Student: Which surface of the target, a bacterial plasmid stabilization protein, does this nanobody cover?

The target is: MSYRIELRPAAVRALKKIDHQDRDRIRGAIALLGENPRPPGAKALQGRDGLRVRVGNYRIIYTIDDDVLVIAVVTLGHRRDVYGR

The starting nanobody is: QVQLQESGGGLVQPGGSLRLSCAASGFTSNFYRMSWVRQAPGEGREWVSGIDWAIDVPQYADSVKGRFTIARDNVKNTLYLLMDSLKSDDTAVYYCAKFPFFGPVSDIDGATSWGQGTQVTVSS

Folding the sequences together gives this model.
């Protein structure tokens, strides 16, 4: 089952600041979430809705809507700068 | 259904310029790439330029860097290719194509939608 990917404005802004090699890797990881929204490395956020996954030194913060098959990428960034969002 | 329609092709002398347009509709997400791909007679398809639609980040084949500019208008859902300093080698049918996500921008086998193409002819 394949989910539709939507990038929220904060995720768009973050991707613009990331160099092309890391951006390509992050893009690939986001695409894979569309095929498997809950991979073994995904962890629930503390105190809020959503999940996170690591890609190298970056974290992707996202939500899943199983009713309409949508993943919203809420934000992302260097894992030292993105915490529990 | 995604629909793509190219326009703006024509006959031009070497050194001339053209602007191609690709009107796009039917998109339900912003997580995709759009590209221009060309095919000369008797040749395979050649990736020319691409753009990450959401973040507006362009990429170019080495053969067109400095001469071509890709742009998008998110309000009109239109992709452009501004071609300057045209050469006879640029003669081809130019297609716009939608790519759903990842991979090298030059991997045109990943396209999920194609336009019908617009002919660009650079006289020798």
């Amino acid at each position: 089952m394949s989910y539709r990917i939507e990038l929220r404005p904060a995720a768009v802004r973050a991707l613009k600041k990331i160099d092309h090699q890391d951006r390509d890797r992050i893009r690939g990881a986001i695409a894979l979430l569309g095929e498997n929204p809950r991979p073994p490395g995904a962890k629930a956020l503390q105190g809020r809705d959503g999940l996170r996954v690591r890609v190298g030194n970056y974290r992707i913060i996202y939500t899943i809507d199983d009713d309409v098959l949508v993943i919203a990428v809420v934000t992302l960034g260097h894992r030292r700068d993105v915490y529990g969002r | 259904q995604v629909q793509l329609q190219e326009s703006g092709g024509g006959l031009v002398q070497p050194g001339g310029s053209l602007r191609l347009s690709c009107a796009a509709s039917g998109f339900t997400s912003n997580f995709y790439r759009m590209s221009w791909v060309r095919q000369a007679p008797g040749e395979g398809r050649e990736w020319v330029s691409g753009i990450d639609w959401a973040i507006d980040v362009p990429q170019y084949a080495d053969s067109v860097k400095g001469r071509f500019t890709i742009a998008r208008d998110n309000v009109k859902n239109t992709l452009y290719l501004l071609m300057d300093s045209l050469k006879s080698d640029d003669t081809a049918v130019y297609y716009c194509a939608k790519f759903p996500f990842f991979g090298p921008v030059s991997d045109i086998d990943g396209a999920t939608s194609w336009g019908q193409g617009t002919q660009v002819t650079v006289s020798s």

Tutor: It covers a strand carrying the target's I5 and L7, and helical stretches carrying V12, L15, K16, R23, R27, I30 and A31, so hydrophobic side chains lie beside positive charges. The structures and binding effects here are all computed, not measured. Numbering runs sequentially along each chain, with no antibody scheme.

Student: The starting nanobody is our working design. What does N to M at position 30, in its CDR1 loop, do?

Tutor: N30 rests against the target's L7 and hydrogen-bonds to its backbone. The candidate is expected to be a weaker binder. It has no reliable placement on the target, perhaps because methionine cannot replace the amide's hydrogen bond.

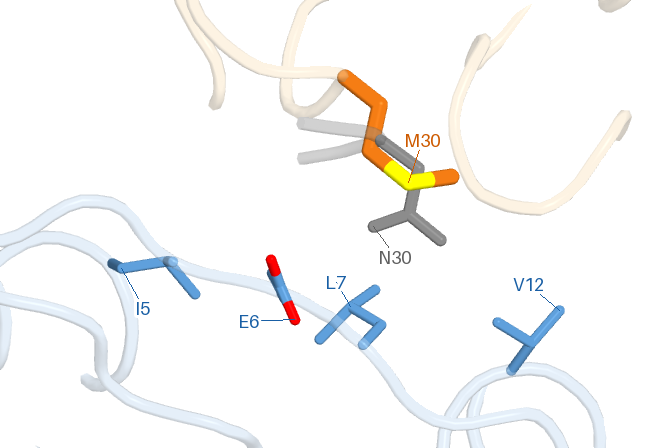
N to M at position 30, with the old side chain gray, the new one orange, and target residues I5, E6, L7 and V12 blue. Only one of the repeated predictions is pictured each time, with dashes for its possible hydrogen bonds; some don't hold up in repeat predictions, and the text doesn't count them.

Student: And D to H at position 52, in CDR2?

Tutor: D52 forms a salt bridge with the target's R27. This is a predicted loss, with no trustworthy bound structure. Histidine lacks the negative charge that probably holds the arginine.

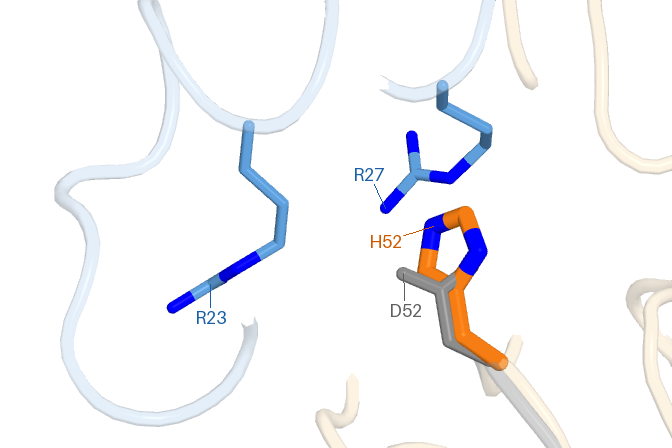
D to H at position 52, overlaid on the earlier pose beside target R23 and R27.

Student: What about F to Y at position 31 together with R to Y at position 33?

Tutor: In CDR1, F31 nestles among the target's I5, L7, R27, I30 and A31, while R33 lies against the similarly charged R27. The pair comes out behind in the prediction, and its contacts are uncertain. A hydroxyl may be unwelcome in the hydrophobic patch, but neither substitution is tested alone.

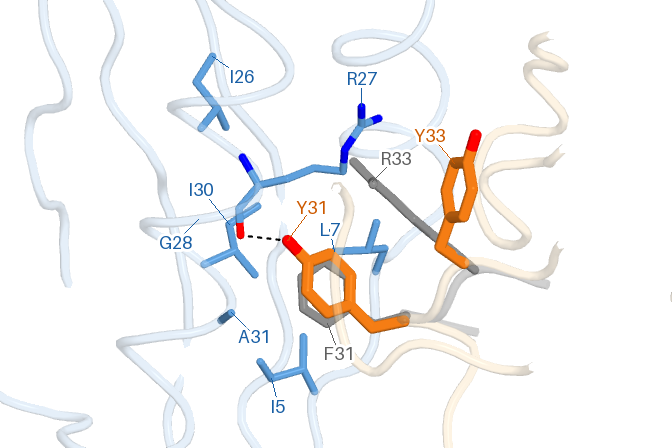
F to Y at position 31 and R to Y at position 33, near target I5, L7, R27, I30 and A31.

Student: How does S to V at position 29 fare?

Tutor: S29, in CDR1, touches the target's R4 and hydrogen-bonds to the backbone of I5. Weaker binding is predicted, and no dependable pose emerges. Valine has no hydroxyl, which likely costs that link to the strand.

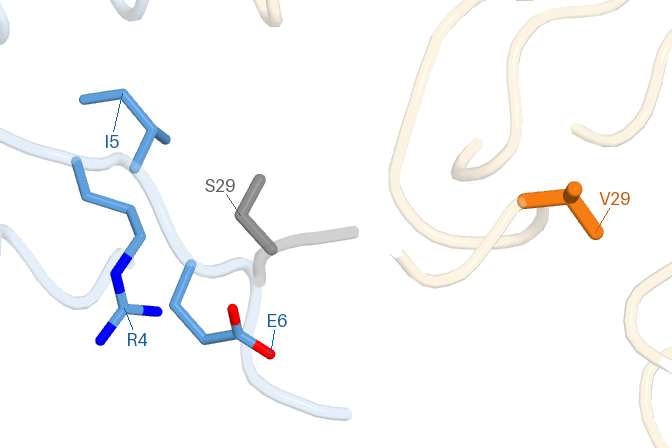
S to V at position 29, overlaid on the earlier pose beside target R4, I5 and E6.

Student: Back in CDR2, what about D to F at position 52?

Tutor: This replaces the aspartate paired with the target's R27, and it comes out behind in the prediction. The complex is unresolved, but phenylalanine and histidine together suggest that a ring is a poor substitute for the charge.

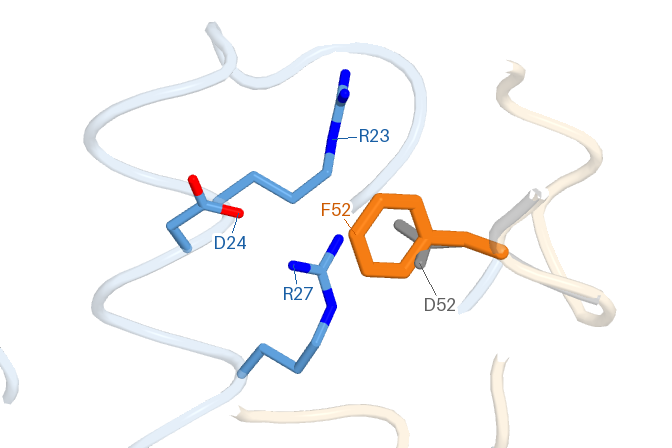
D to F at position 52, overlaid on the earlier pose beside target R23, D24 and R27.

Student: Suppose F to Y at position 31 comes with V to L at position 57?

Tutor: F31 sits in the patch around the target's I5 and L7, and V57, in CDR2, only grazes R23. The result is a predicted loss, without a clear pose. Tyrosine is common to both unfavorable pairs, which casts suspicion on it without isolating it.

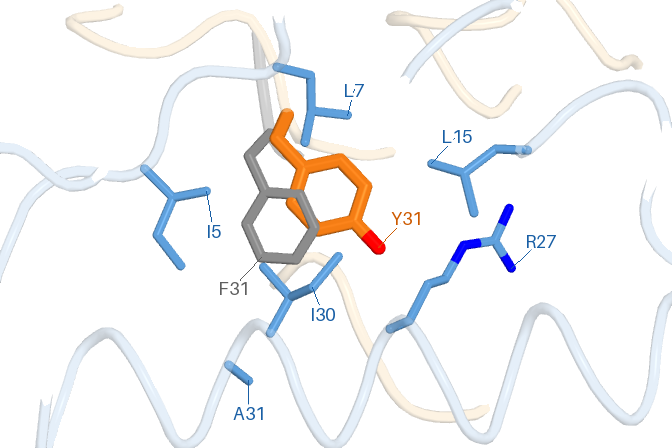
F to Y at position 31, among target I5, L7, L15, R27, I30 and A31.

Student: What happens with I to F at position 55?

Tutor: I55, in CDR2, fits against the target's V12, L15, K16 and R23. This candidate is expected to be a weaker binder. Its placement is uncertain, though the ring may be too bulky for that helical surface.

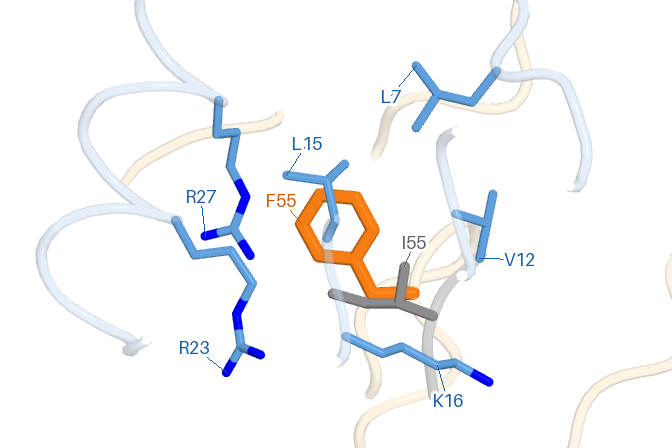
I to F at position 55, near target V12, L15, K16 and R23.

Student: And F to V at position 31, alone?

Tutor: F31 spans the target's I5, L7, R27, I30 and A31. Predicted binding is about unchanged, so the starting sequence remains the working design. Valine reaches only I5 and L7, and the binder's N30 stops packing against L7. However, its F101 picks up L7 and I30, which may compensate.

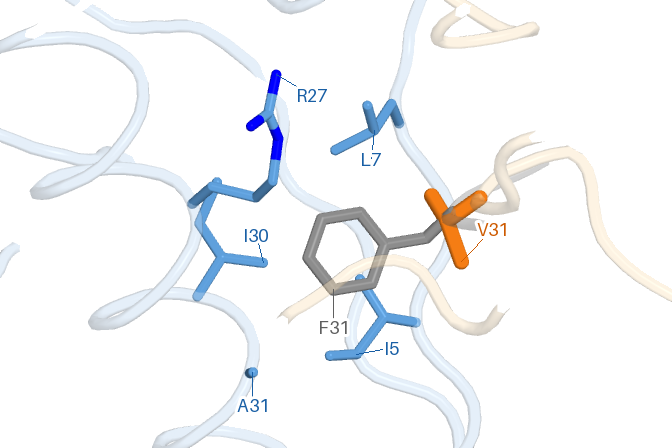
F to V at position 31, with target I5, L7, R27, I30 and A31.

Student: What does S to F at position 29 give?

Tutor: The serine contacts the target's R4 and bonds to the I5 backbone. Replacing it brings a predicted loss and no credible pose. As with valine, the missing hydroxyl is a plausible cause.

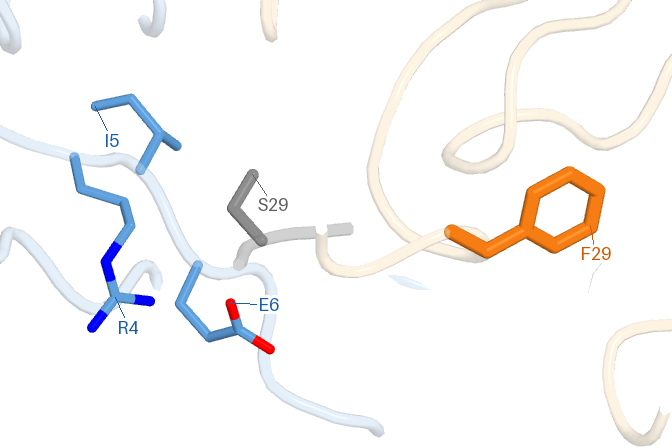
S to F at position 29, overlaid on the earlier pose beside target R4, I5 and E6.

Student: How about R to I at position 33 with F to W at position 101?

Tutor: R33 puts a positive charge against the target's R27, and F101, in CDR3, leans on A31. This is a large predicted gain, and the candidate becomes the working design. I33 only brushes R27, while W101 lies against R27 and I30 and makes a backbone hydrogen bond with R27.

The nanobody also shifts. Its V57 meets the target's K16 and its Q59 meets H20, while S29 and N30 lose their hydrogen bonds to the strand and N30 comes away from L7. Relief of charge repulsion and a broader ring may both help, but their shares cannot be separated.

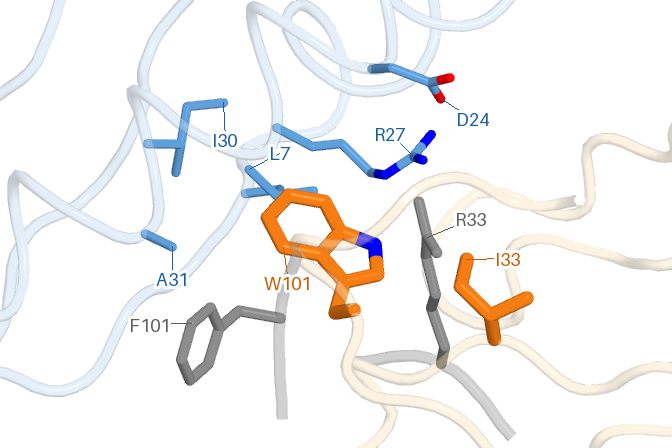
R to I at position 33 and F to W at position 101, with target L7, D24, R27, I30 and A31.

Student: From there, what does I to L at position 55 do?

Tutor: I55 now touches the target's V12 and L15. Leucine comes out behind in the prediction. It keeps both and adds K16, but the binder's F31 loses I5 and its W101 loses I30. The different branching may nudge the other loops out of place.

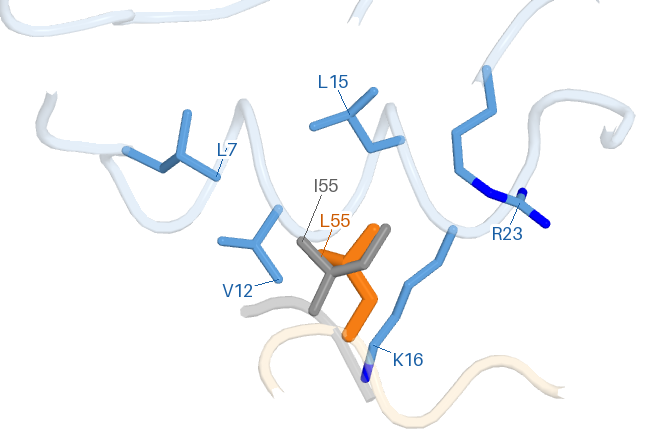
I to L at position 55, near target V12, L15 and K16.

Student: And I to L at position 33?

Tutor: I33 has only glancing contact with the target's R27. The two designs are about level in the prediction, so isoleucine stays. Leucine sits more fully against R27, which suggests that extra packing here matters little.

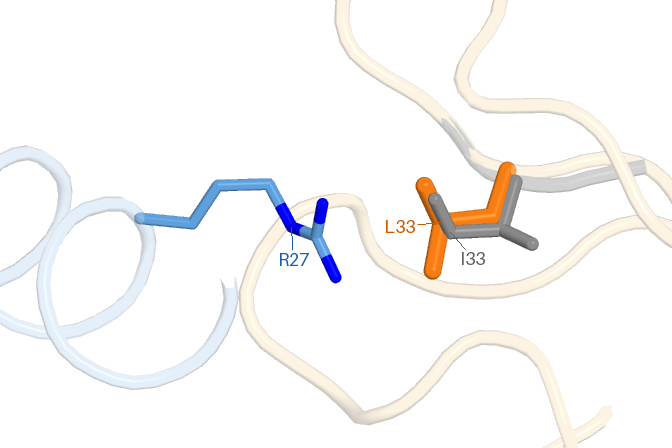
I to L at position 33, beside target R27.

Student: What about I to D at position 55 plus G to H at position 103?

Tutor: I55 covers the target's V12 and L15, and G103, in CDR3, hydrogen-bonds through its backbone to R27. The candidate is expected to be a far weaker binder, and it cannot be placed reliably. A charge on hydrophobic surface could be responsible, as could a side chain crowding the loop, or both.

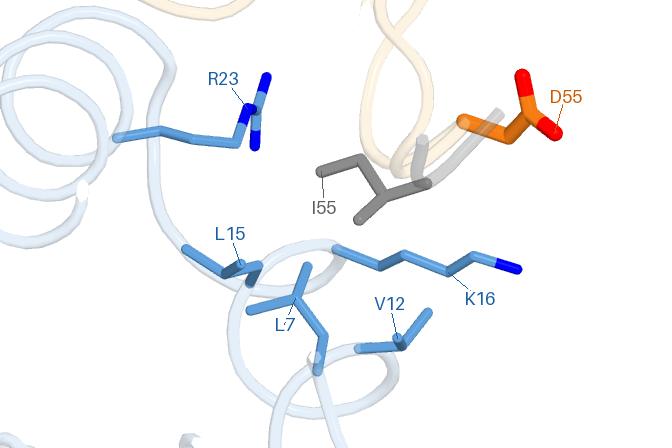
I to D at position 55, overlaid on the earlier pose near target V12, L15, K16 and R23.

Student: How does F to L at position 31 compare?

Tutor: In the working design, F31 contacts the target's I5 and L7. Leucine comes out ahead in the prediction and is carried forward. It keeps those contacts, while the binder's W101 gains L15 and its F102 gains R27 and G28, although W101 loses its backbone hydrogen bond. A smaller hydrophobic residue may let CDR3 settle closer, much as valine seems to in the starting design, though without a net benefit there.

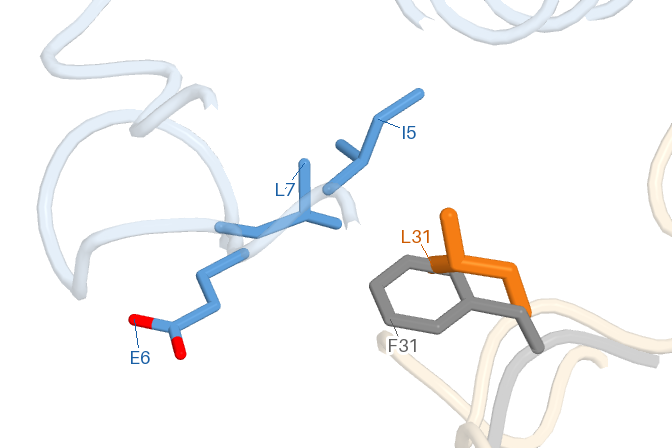
F to L at position 31, beside target I5, E6 and L7.

Student: What follows from W to E at position 101?

Tutor: W101 stretches across the target's L7, L15, R27 and I30. The predicted loss is large, and no convincing complex remains. Glutamate might seem a partner for R27, but this spot probably needs the broad nonpolar surface of a ring.

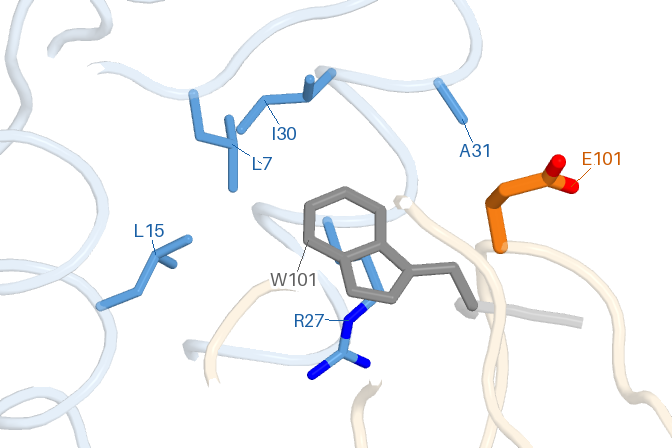
W to E at position 101, among target L7, L15, R27, I30 and A31.

Student: And Q to S at position 59?

Tutor: Q59, in CDR2, hydrogen-bonds to the target's H20 at this stage. Predicted binding hardly moves, and glutamine stays. Serine makes no lasting contact with the target, so that bond appears to be dispensable.

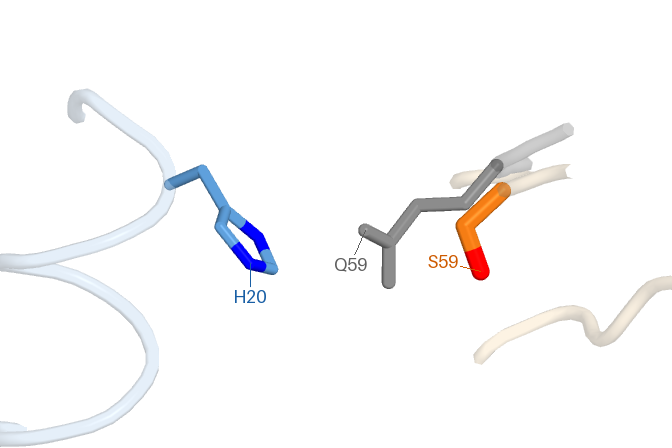
Q to S at position 59, beside target H20.

Student: What does F to N at position 102 do?

Tutor: F102, in CDR3, lies over the target's R27 and G28. The prediction is roughly a tie, leaving the working design as it is. Asparagine touches A31 instead, and the ring seems to bring little net benefit.

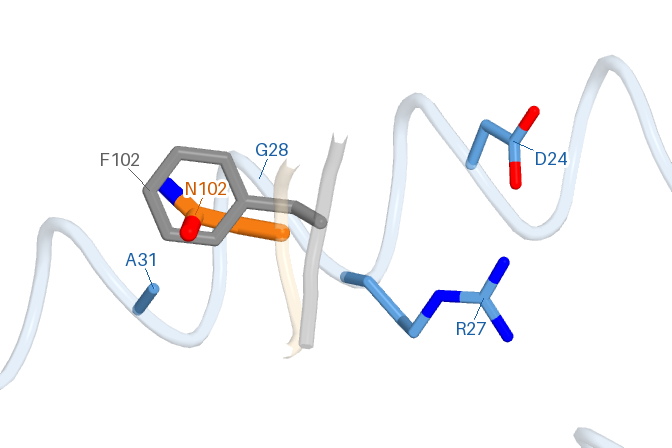
F to N at position 102, with target D24, R27, G28 and A31.

Student: And F to G at position 102?

Tutor: That takes the same ring off the target's R27 and G28. The candidate is expected to be a stronger binder and becomes the working design. Glycine only skims D24, R27, G28 and A31, but the binder's W101 and G103 both regain backbone hydrogen bonds to R27. Its flexibility and lack of a side chain may let the loop fit in a way that phenylalanine and asparagine do not.

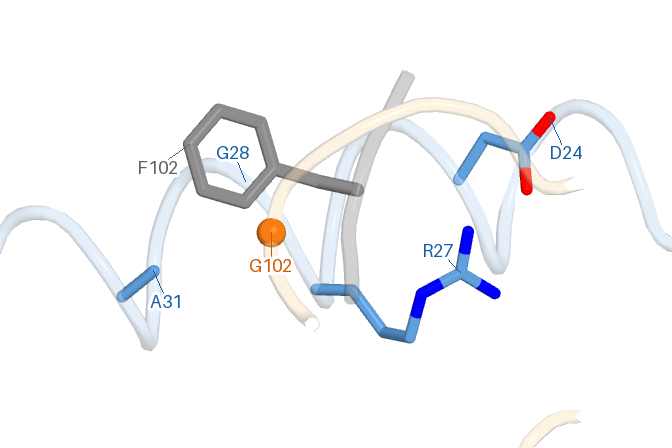
F to G at position 102, with target D24, R27, G28 and A31.

Student: Which design ranks highest overall?

Tutor: This working design does. It combines F to L at position 31, R to I at position 33, F to W at position 101 and F to G at position 102. It is expected to be a far stronger binder than the start, with moderate confidence in its modelled interface.

Its sequence is: QVQLQESGGGLVQPGGSLRLSCAASGFTSNLYIMSWVRQAPGEGREWVSGIDWAIDVPQYADSVKGRFTIARDNVKNTLYLLMDSLKSDDTAVYYCAKFPWGGPVSDIDGATSWGQGTQVTVSS

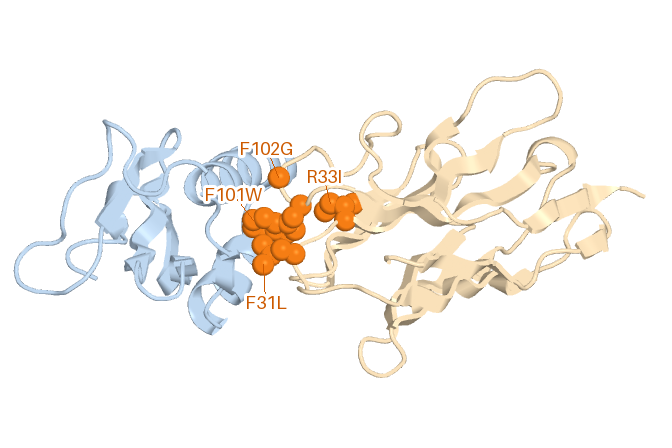
The final complex, with the target pale blue, the binder pale orange and the side chains that differ from the start as orange spheres.

Student: So what does this target want from a binder?

Tutor: The predictions favor surrounding the target's R27, with a salt bridge from the binder's D52 and backbone hydrogen bonds from W101 and G103, helped by glycine at 102. Nearby, position 33 does about equally well with uncharged isoleucine or leucine, although removing its arginine is never tested alone.

They also favor well-fitted hydrophobic side chains: leucine at 31 against the target's I5 and L7, isoleucine at 55 against V12, L15 and K16, and tryptophan at 101 across L7, L15, R27 and I30. The binder's V57 adds contact with K16 and R23, while its Q59 seems optional.

They disfavor rings in place of D52, glutamate at 101, and phenylalanine or even leucine at 55. Tyrosine at 31, aspartate at 55 and histidine at 103 are suspect, but appear only in paired substitutions. Hydrophobic replacements for S29 and N30 are predicted losses in the starting pose, and remain untested after it shifts.